Mutating a nanobody against a Bacillaceae LysR family transcriptional regulator

The target, a LysR family transcriptional regulator (possibly one domain of it): MNYERLKTFIAVAEKNSFSEAAKILYVTQPTITSQIKSLEEELNTKLFERTTKKVEMTQSAKILLKYAREIVQMNDSARKEITDMESTTYGDLGMGCSLTIGEYILP

The starting nanobody, numbered sequentially along the chain: QVQLQESGGGLVQAGGSLKLSCTASGLTYRISYMGWFRQIARKKREFVASISWIVGGTNYLDSVKGRFIISRDDAKNTLYLQMNSLKPEDTAVYYCAAMLPFDNPEEEESYDYWGQGTQVTVSS

The predicted pose of the binder on its target:
Amino acid sequence: MNYERLKTFIAVAEKNSFSEAAKILYVTQPTITSQIKSLEEELNTKLFERTTKKVEMTQSAKILLKYAREIVQMNDSARKEITDMESTTYGDLGMGCSLTIGEYILP
Amino acid sequence: QVQLQESGGGLVQAGGSLKLSCTASGLTYRISYMGWFRQIARKKREFVASISWIVGGTNYLDSVKGRFIISRDDAKNTLYLQMNSLKPEDTAVYYCAAMLPFDNPEEEESYDYWGQGTQVTVSS
């Protein structure tokens, strides 16, 4: 499952709104709709049902939400650990070289 | 377990600003949401603001919208509440809260861990 699609799914699920998810993620609502449809096609199930008044999660979406949060959090944690390691390692090798430190967030 | 420590409360004049901080420690990587609640006198704790620890979406009590800004610093595991244009009605004990399993981010009962509270007093 694509990381960007999972983040989009979480944003829609937390707000029950495609337009609010678009605001949170700084993208257009058609982008949100397309990413959700791609995820539904991948999983061969509907994740949201739209009525004239609201967006509701399906049972499949409720299952996905708990796993999607875990997957996104693990992805972010892995990236942060790698970034922190490279900043520490590069800083050690570049004693007196402040230019490289300016390009990275130090731990 | 998660431990939460608030700071930044105090006395401020109406129209002034104050910034609250809440540092989280312990098993923090499972936090789904963090929020601020306040308690005025002996009333039930009232929702103030919350932020998704995953996607960054925010929620605000209507009466503080546009005056209060919730934010976070992931590197420090710290939640903030910038309170601007303070009114005497904002006087309360402010509590930081953390939610592990996702539930309703505006409901007190959805939050699993709480700080000790910090007093904010807004004088006329």

All structures and effects on binding here are computed estimates, and none has been tested experimentally.

1. With V55M/F102G, computed binding went down, and the starting design remained the incumbent. The nanobody's V55, in CDR2, had rested against target I10 and A11, while F102, in CDR3, lay against target E14, L65 and R69. The mutant could not be placed reliably. Removing a ring that covered three residues was a plausible cause, though the longer methionine may also have fitted poorly.

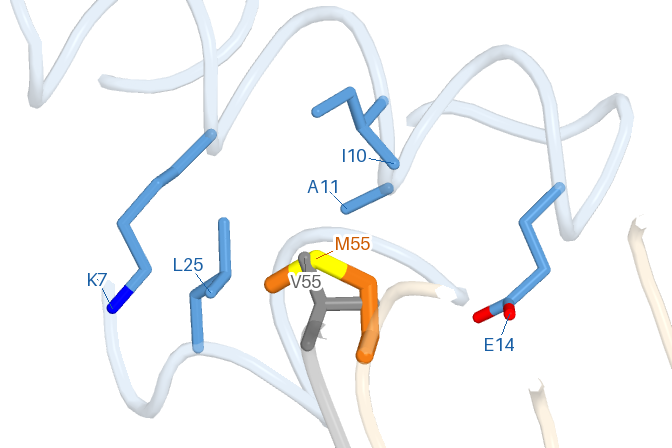
V55M near target I10, A11 and E14, with the old side chain gray, the new one orange and target residues blue. Dashes in these pictures mark polar contacts in a single prediction; the text follows the consensus of the predictions, so the two can differ.

2. The CDR1 mutant I31T/Y33R was inferior by the score and was dropped. I31 had hydrogen-bonded to target Q73 through its backbone, and Y33 had both hydrogen-bonded to and leaned on target E14. Arginine might seem a natural partner for that glutamate, but no dependable binding geometry emerged to show such a pairing.

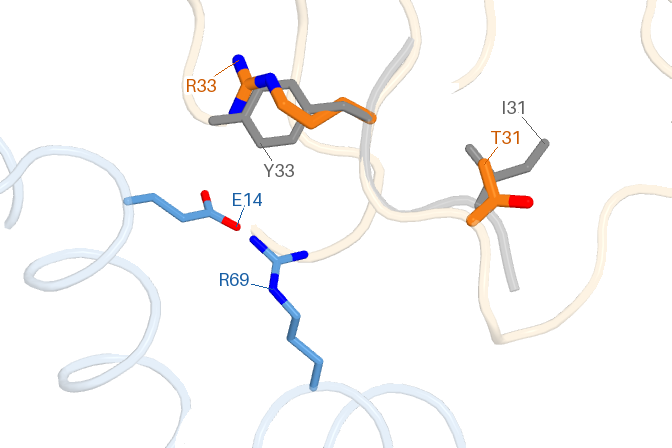
I31T/Y33R laid onto the earlier design's pose, with target E14 and R69.

3. Y33F/N59W improved the modelled interface greatly and became the incumbent. In CDR1, F33 gave up the tyrosine's hydrogen bond to target E14 but stayed in contact with it. In CDR2, W59 exchanged a hydrogen bond to target K15 for packing against both E14 and K15. Glutamate and lysine have hydrocarbon stems beneath their charges, and covering these with rings may have been worth more than two polar contacts.

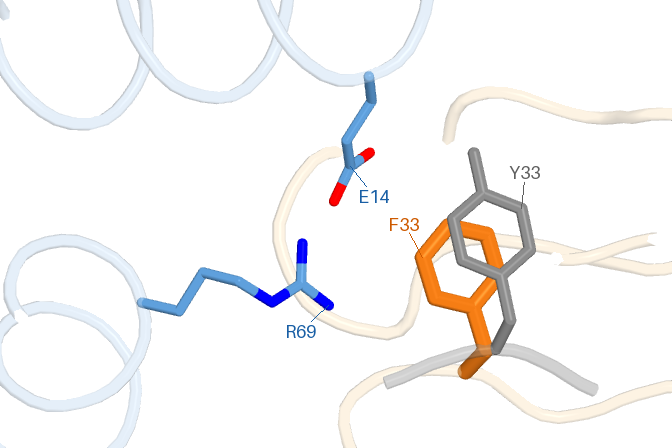
Y33F beside target E14 and R69.

4. Computed binding fell sharply with I54L/V55W, in CDR2, so the incumbent stayed. I54 had nestled against target I10, R69, V72 and Q73, and V55 against target I10, A11 and I24. The mutant's position on the target was uncertain. This largely hydrophobic patch may have demanded a particular shape, since one mutation moved a branch point and the other added considerable bulk.

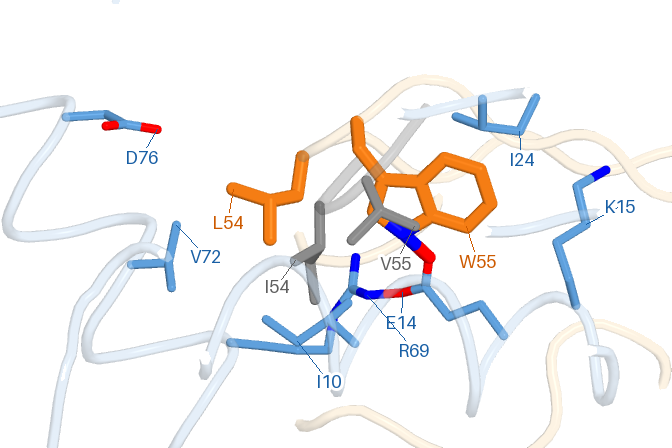
I54L/V55W among target I10, I24, R69 and V72.

5. R30K/S52G was far inferior by the score and was discarded. R30, in CDR1, had formed a salt bridge with target E70 and a backbone hydrogen bond to target Q73. S52, in CDR2, had hydrogen-bonded to target E14. No trustworthy complex was obtained, but lysine keeps the charge with less reach than arginine, and glycine has no hydroxyl to offer E14.

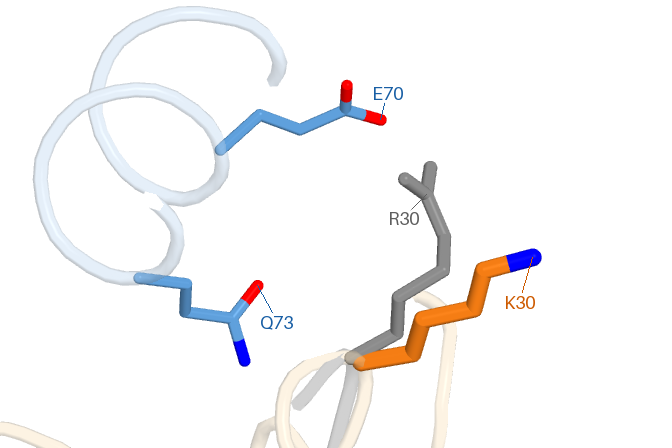
R30K laid onto the earlier design's pose, with target E70 and Q73.

6. The modelled interface improved with S32Q/F102Y, and both mutations were carried forward. The longer Q32, in CDR1, kept serine's hydrogen bond to target R69 and also lay against that arginine. Y102 retained target L65 and R69, though not E14 in this model. Elsewhere, the nanobody's Y29 regained a backbone hydrogen bond to target Q73, and I54 lost contact with R69. Glutamine's extra reach may have helped, but its share could not be separated from the tyrosine's.

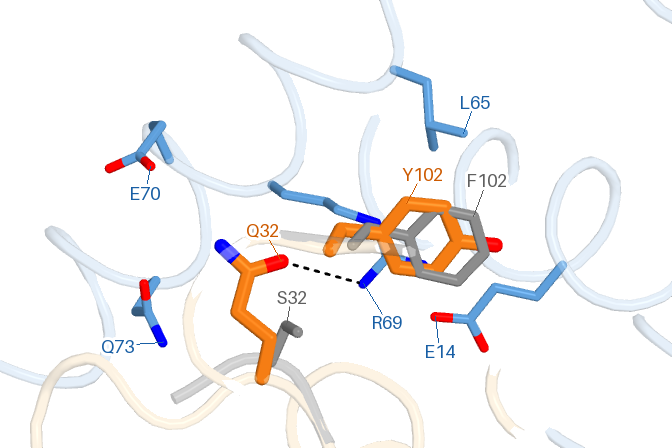
S32Q/F102Y with target E14, L65, R69 and Q73.

7. Q32F/F33Y, in CDR1, sent computed binding steeply down and was not kept. Q32 had been bonded to and packed against target R69, and F33 had covered target E14. The mutant had no reliable placement. Phenylalanine at 32 could not supply a side-chain hydrogen bond, while tyrosine at 33 restored the hydroxyl that mutant 3 had shed. Either could have contributed.

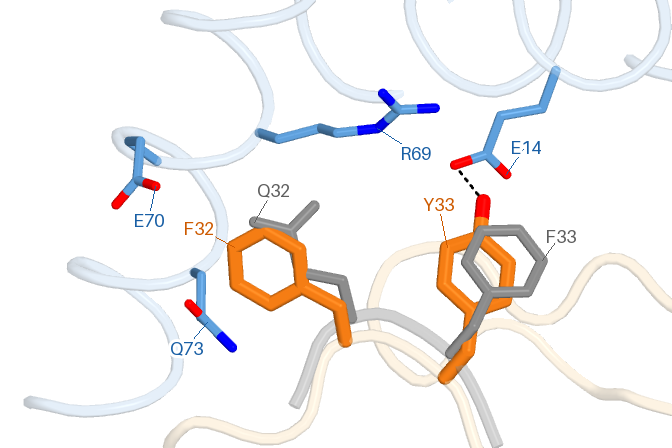
Q32F/F33Y near target E14, R69 and Q73.

8. With Y29F/S52G, the modelled interface deteriorated badly, leaving the incumbent in place. F29, in CDR1, preserved the backbone hydrogen bond to target Q73. G52, however, lost the bond to target E14 and made no lasting contact, and the nearby I54 came away from target I10. Both mutants containing S52G had now fallen heavily, which suggested a role for the serine hydroxyl, although it was never removed alone.

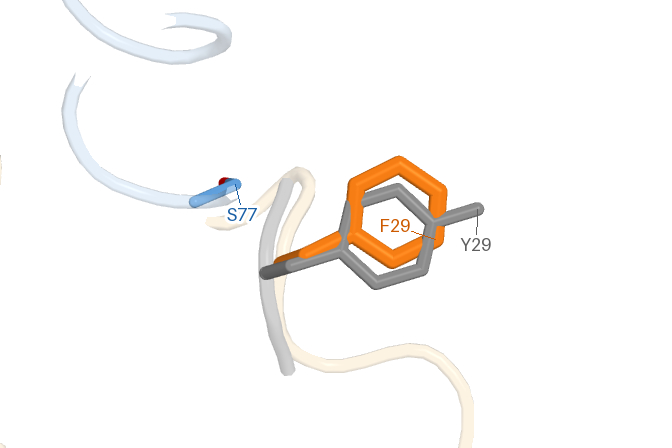
Y29F beside target S77.

9. R30H/I54T proved much inferior by the score and was set aside. H30 only grazed target E70 and Q73, where arginine had made a backbone hydrogen bond to Q73. T54 gained a hydrogen bond to target R69 and kept V72, but lost isoleucine's packing against I10 and Q73. The smaller, polar threonine probably covered this patch less well, and its new bond did not rescue the pair.

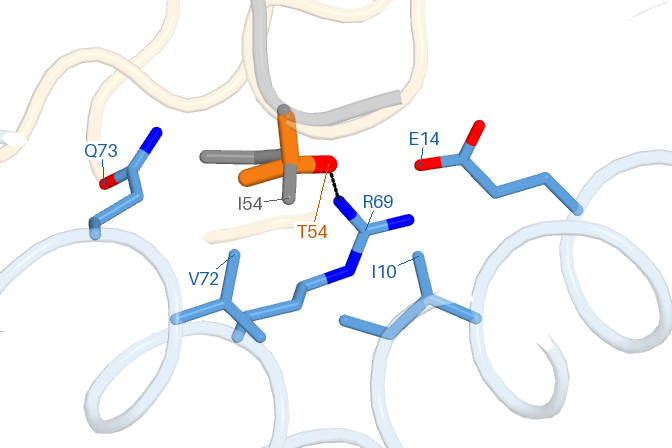
I54T among target I10, R69, V72 and Q73.

10. For I54F/G57N, both in CDR2, computed binding dropped a long way, and the incumbent held. F54 kept target V72 and Q73 but traded I10 for D76. G57 had merely brushed target I24, whereas N57 hydrogen-bonded to target E14 and the A11 backbone and lay against K15. Meanwhile the nanobody's I31 lost its backbone bond to Q73, and V55 lost target K7. The larger side chains may have made their new contacts by shifting the nanobody off its existing ones.

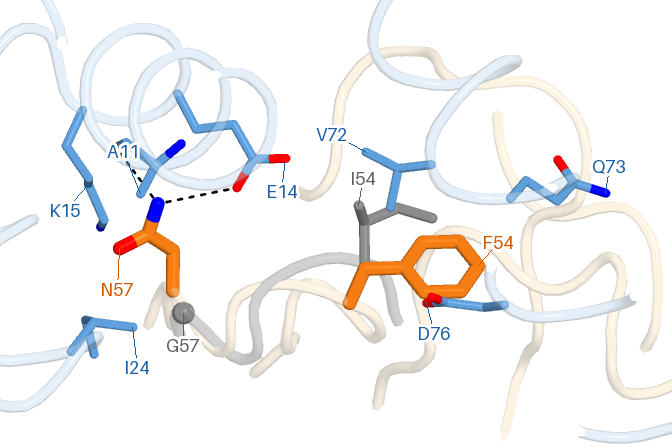
I54F/G57N with target A11, E14, K15, V72, Q73 and D76.

11. T58E/P101E was superior by the score and took over as the incumbent. E58, in CDR2, made the same backbone hydrogen bond to target K15 as threonine had, and position 101, in CDR3, had no persistent target contact before or after. The contacts did not explain the gain. Negative charge near K15 or a change in loop flexibility might have helped, but no new salt bridge appeared.

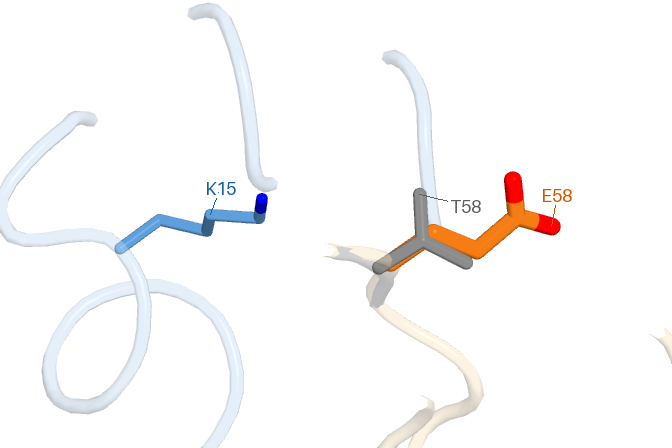
T58E beside target K15.

12. Q32Y/Y102F made the modelled interface deteriorate markedly and was rejected. In the incumbent, Q32 had hydrogen-bonded to target R69 and Q73. Y32 still leaned on R69 but lost those bonds, instead touching and bonding to target E14. F102 kept target E14 and L65 while losing R69. The nanobody's I54 picked up R69 and V55 picked up target I24, without making up the difference. Together with mutant 7, this suggested that a ring was a poor substitute for the amide at 32.

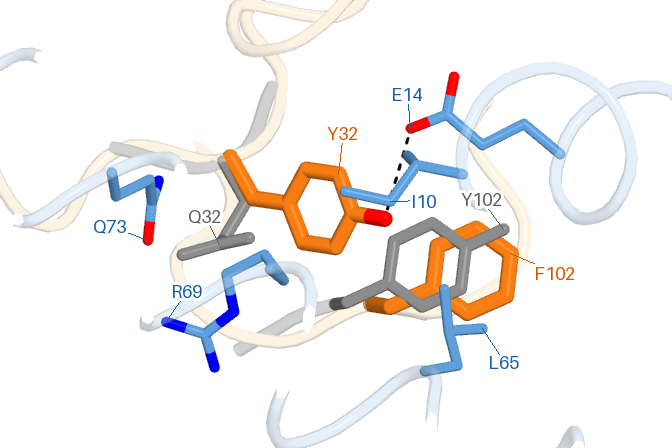
Q32Y/Y102F with target E14, L65, R69 and Q73.

13. Computed binding went up with I31L/E107R, making it the new incumbent. L31, in CDR1, kept the backbone hydrogen bond to target Q73. Position 107, in CDR3, reversed its charge but made no regular target contact in either form. Packing against target R69 passed from the nanobody's Q32 to I54. So small a rearrangement did not clearly account for the gain, which may have come from loop shape or overall charge.

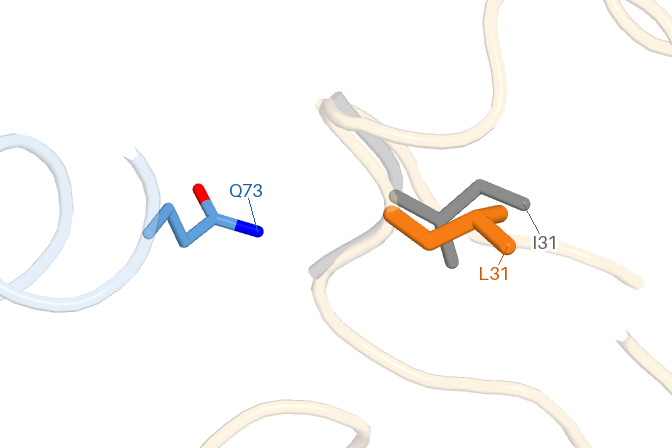
I31L beside target Q73.

14. By the score, the CDR1 mutant R30K/Q32T was far inferior, and the incumbent was retained. Position 30 only skimmed target Q73 as either arginine or lysine. The clearer change was at 32, where glutamine's hydrogen bonds to target R69 and Q73 gave way to glancing contact. Threonine was probably too short to bridge the two, although R30K had also been part of the poor mutant 5.

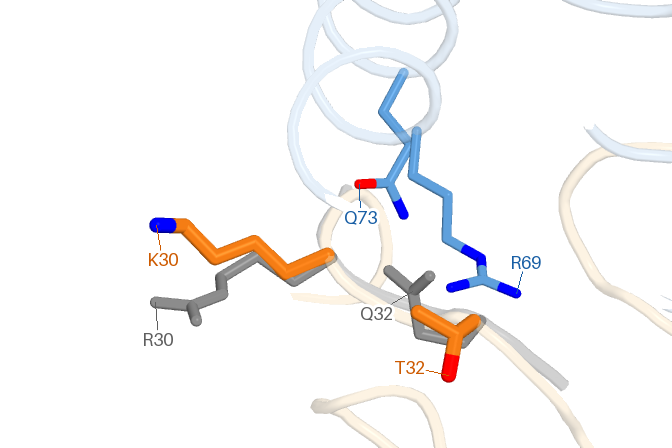
R30K/Q32T near target R69 and Q73.

15. The modelled interface deteriorated with Y29G/Y102S, so neither mutation was adopted. G29 lost the backbone hydrogen bond to target Q73, hinting that the ring had helped position CDR1. S102 touched and hydrogen-bonded to target R69 but no longer covered E14 and L65, as expected of a much smaller side chain. The nanobody's I54 also lost target I10.

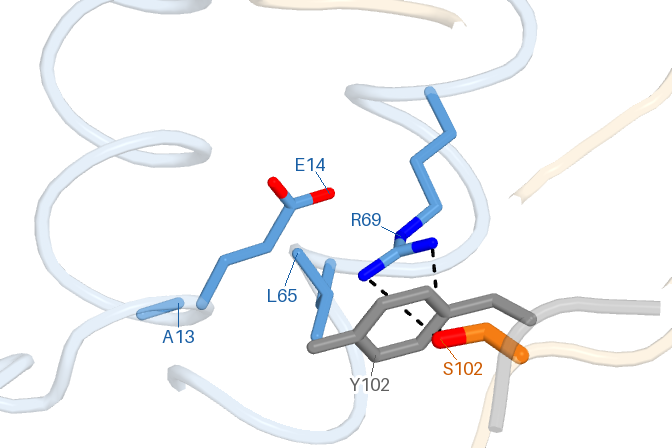
Y102S with target E14, L65 and R69.

16. Y29Q/Y102W brought computed binding down sharply, and the incumbent stood. Like glycine, Q29 failed to keep the backbone bond to target Q73, although the nanobody's R30 now lay against that residue. W102 held target L65 and R69 but lost E14. The decline was larger than with serine at 102, so ring size alone was unlikely to be what counted, though the different residues at 29 confounded the comparison.

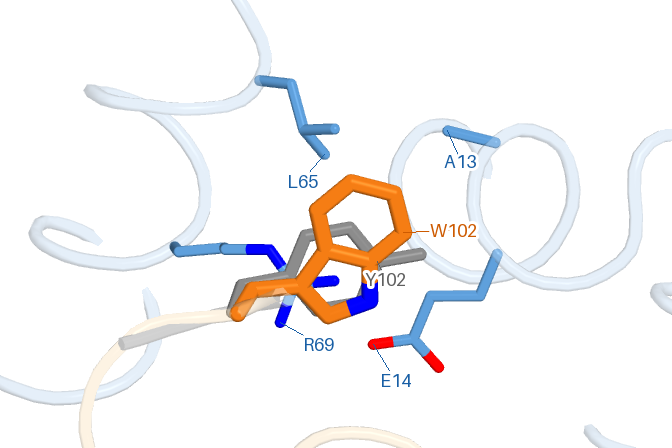
Y102W with target E14, L65 and R69.

The best design was mutant 13, far superior to the start by the score and with a confidently predicted interface. It carried I31L/S32Q/Y33F/T58E/N59W/P101E/F102Y/E107R: QVQLQESGGGLVQAGGSLKLSCTASGLTYRLQFMGWFRQIARKKREFVASISWIVGGEWYLDSVKGRFIISRDDAKNTLYLQMNSLKPEDTAVYYCAAMLEYDNPEREESYDYWGQGTQVTVSS

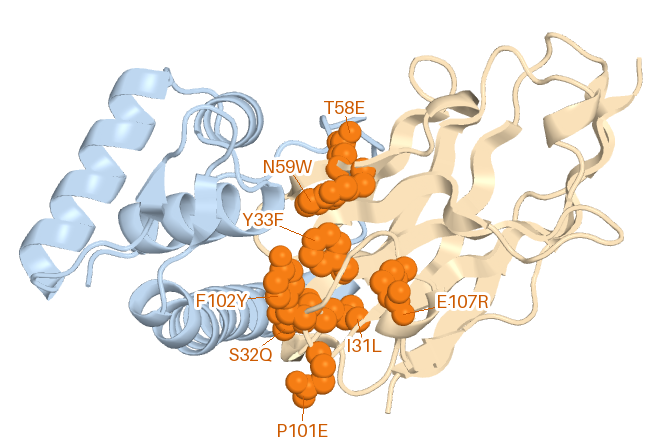
The final complex, with the target pale blue, the nanobody pale orange and side chains that differ from the start as orange spheres.

Because every mutant changed two positions, the preferences at individual sites are inferences. On the target helix bearing E14 and K15, the predictions favor aromatic cover from the binder's F33 and W59, the pair behind the one large gain, along with a hydrogen bond from S52 to E14. They favor compact, branched hydrophobes in CDR2, with I54 against target I10, R69, V72 and Q73 and V55 against target K7, I10 and A11. Binder position 32 appears to want glutamine, to bridge target R69 and Q73, and position 102 tyrosine, to span target E14, L65 and R69.

Backbone hydrogen bonds complete the modelled interface, from binder Y29 and L31 to target Q73, from E58 to target K15, and from framework A75 to target K80. An aromatic residue at 29 seems to support the first of these. E101 and R107 came with predicted gains but had no evident contact role.

The predictions argue against added bulk at binder positions 54, 55 and 57, glycine at 52, rings or threonine at 32, and replacing R30 or Y102. They also give little reason to trade packing for an extra hydrogen bond, since the mutants that did so at 54 and 102 both lost computed binding.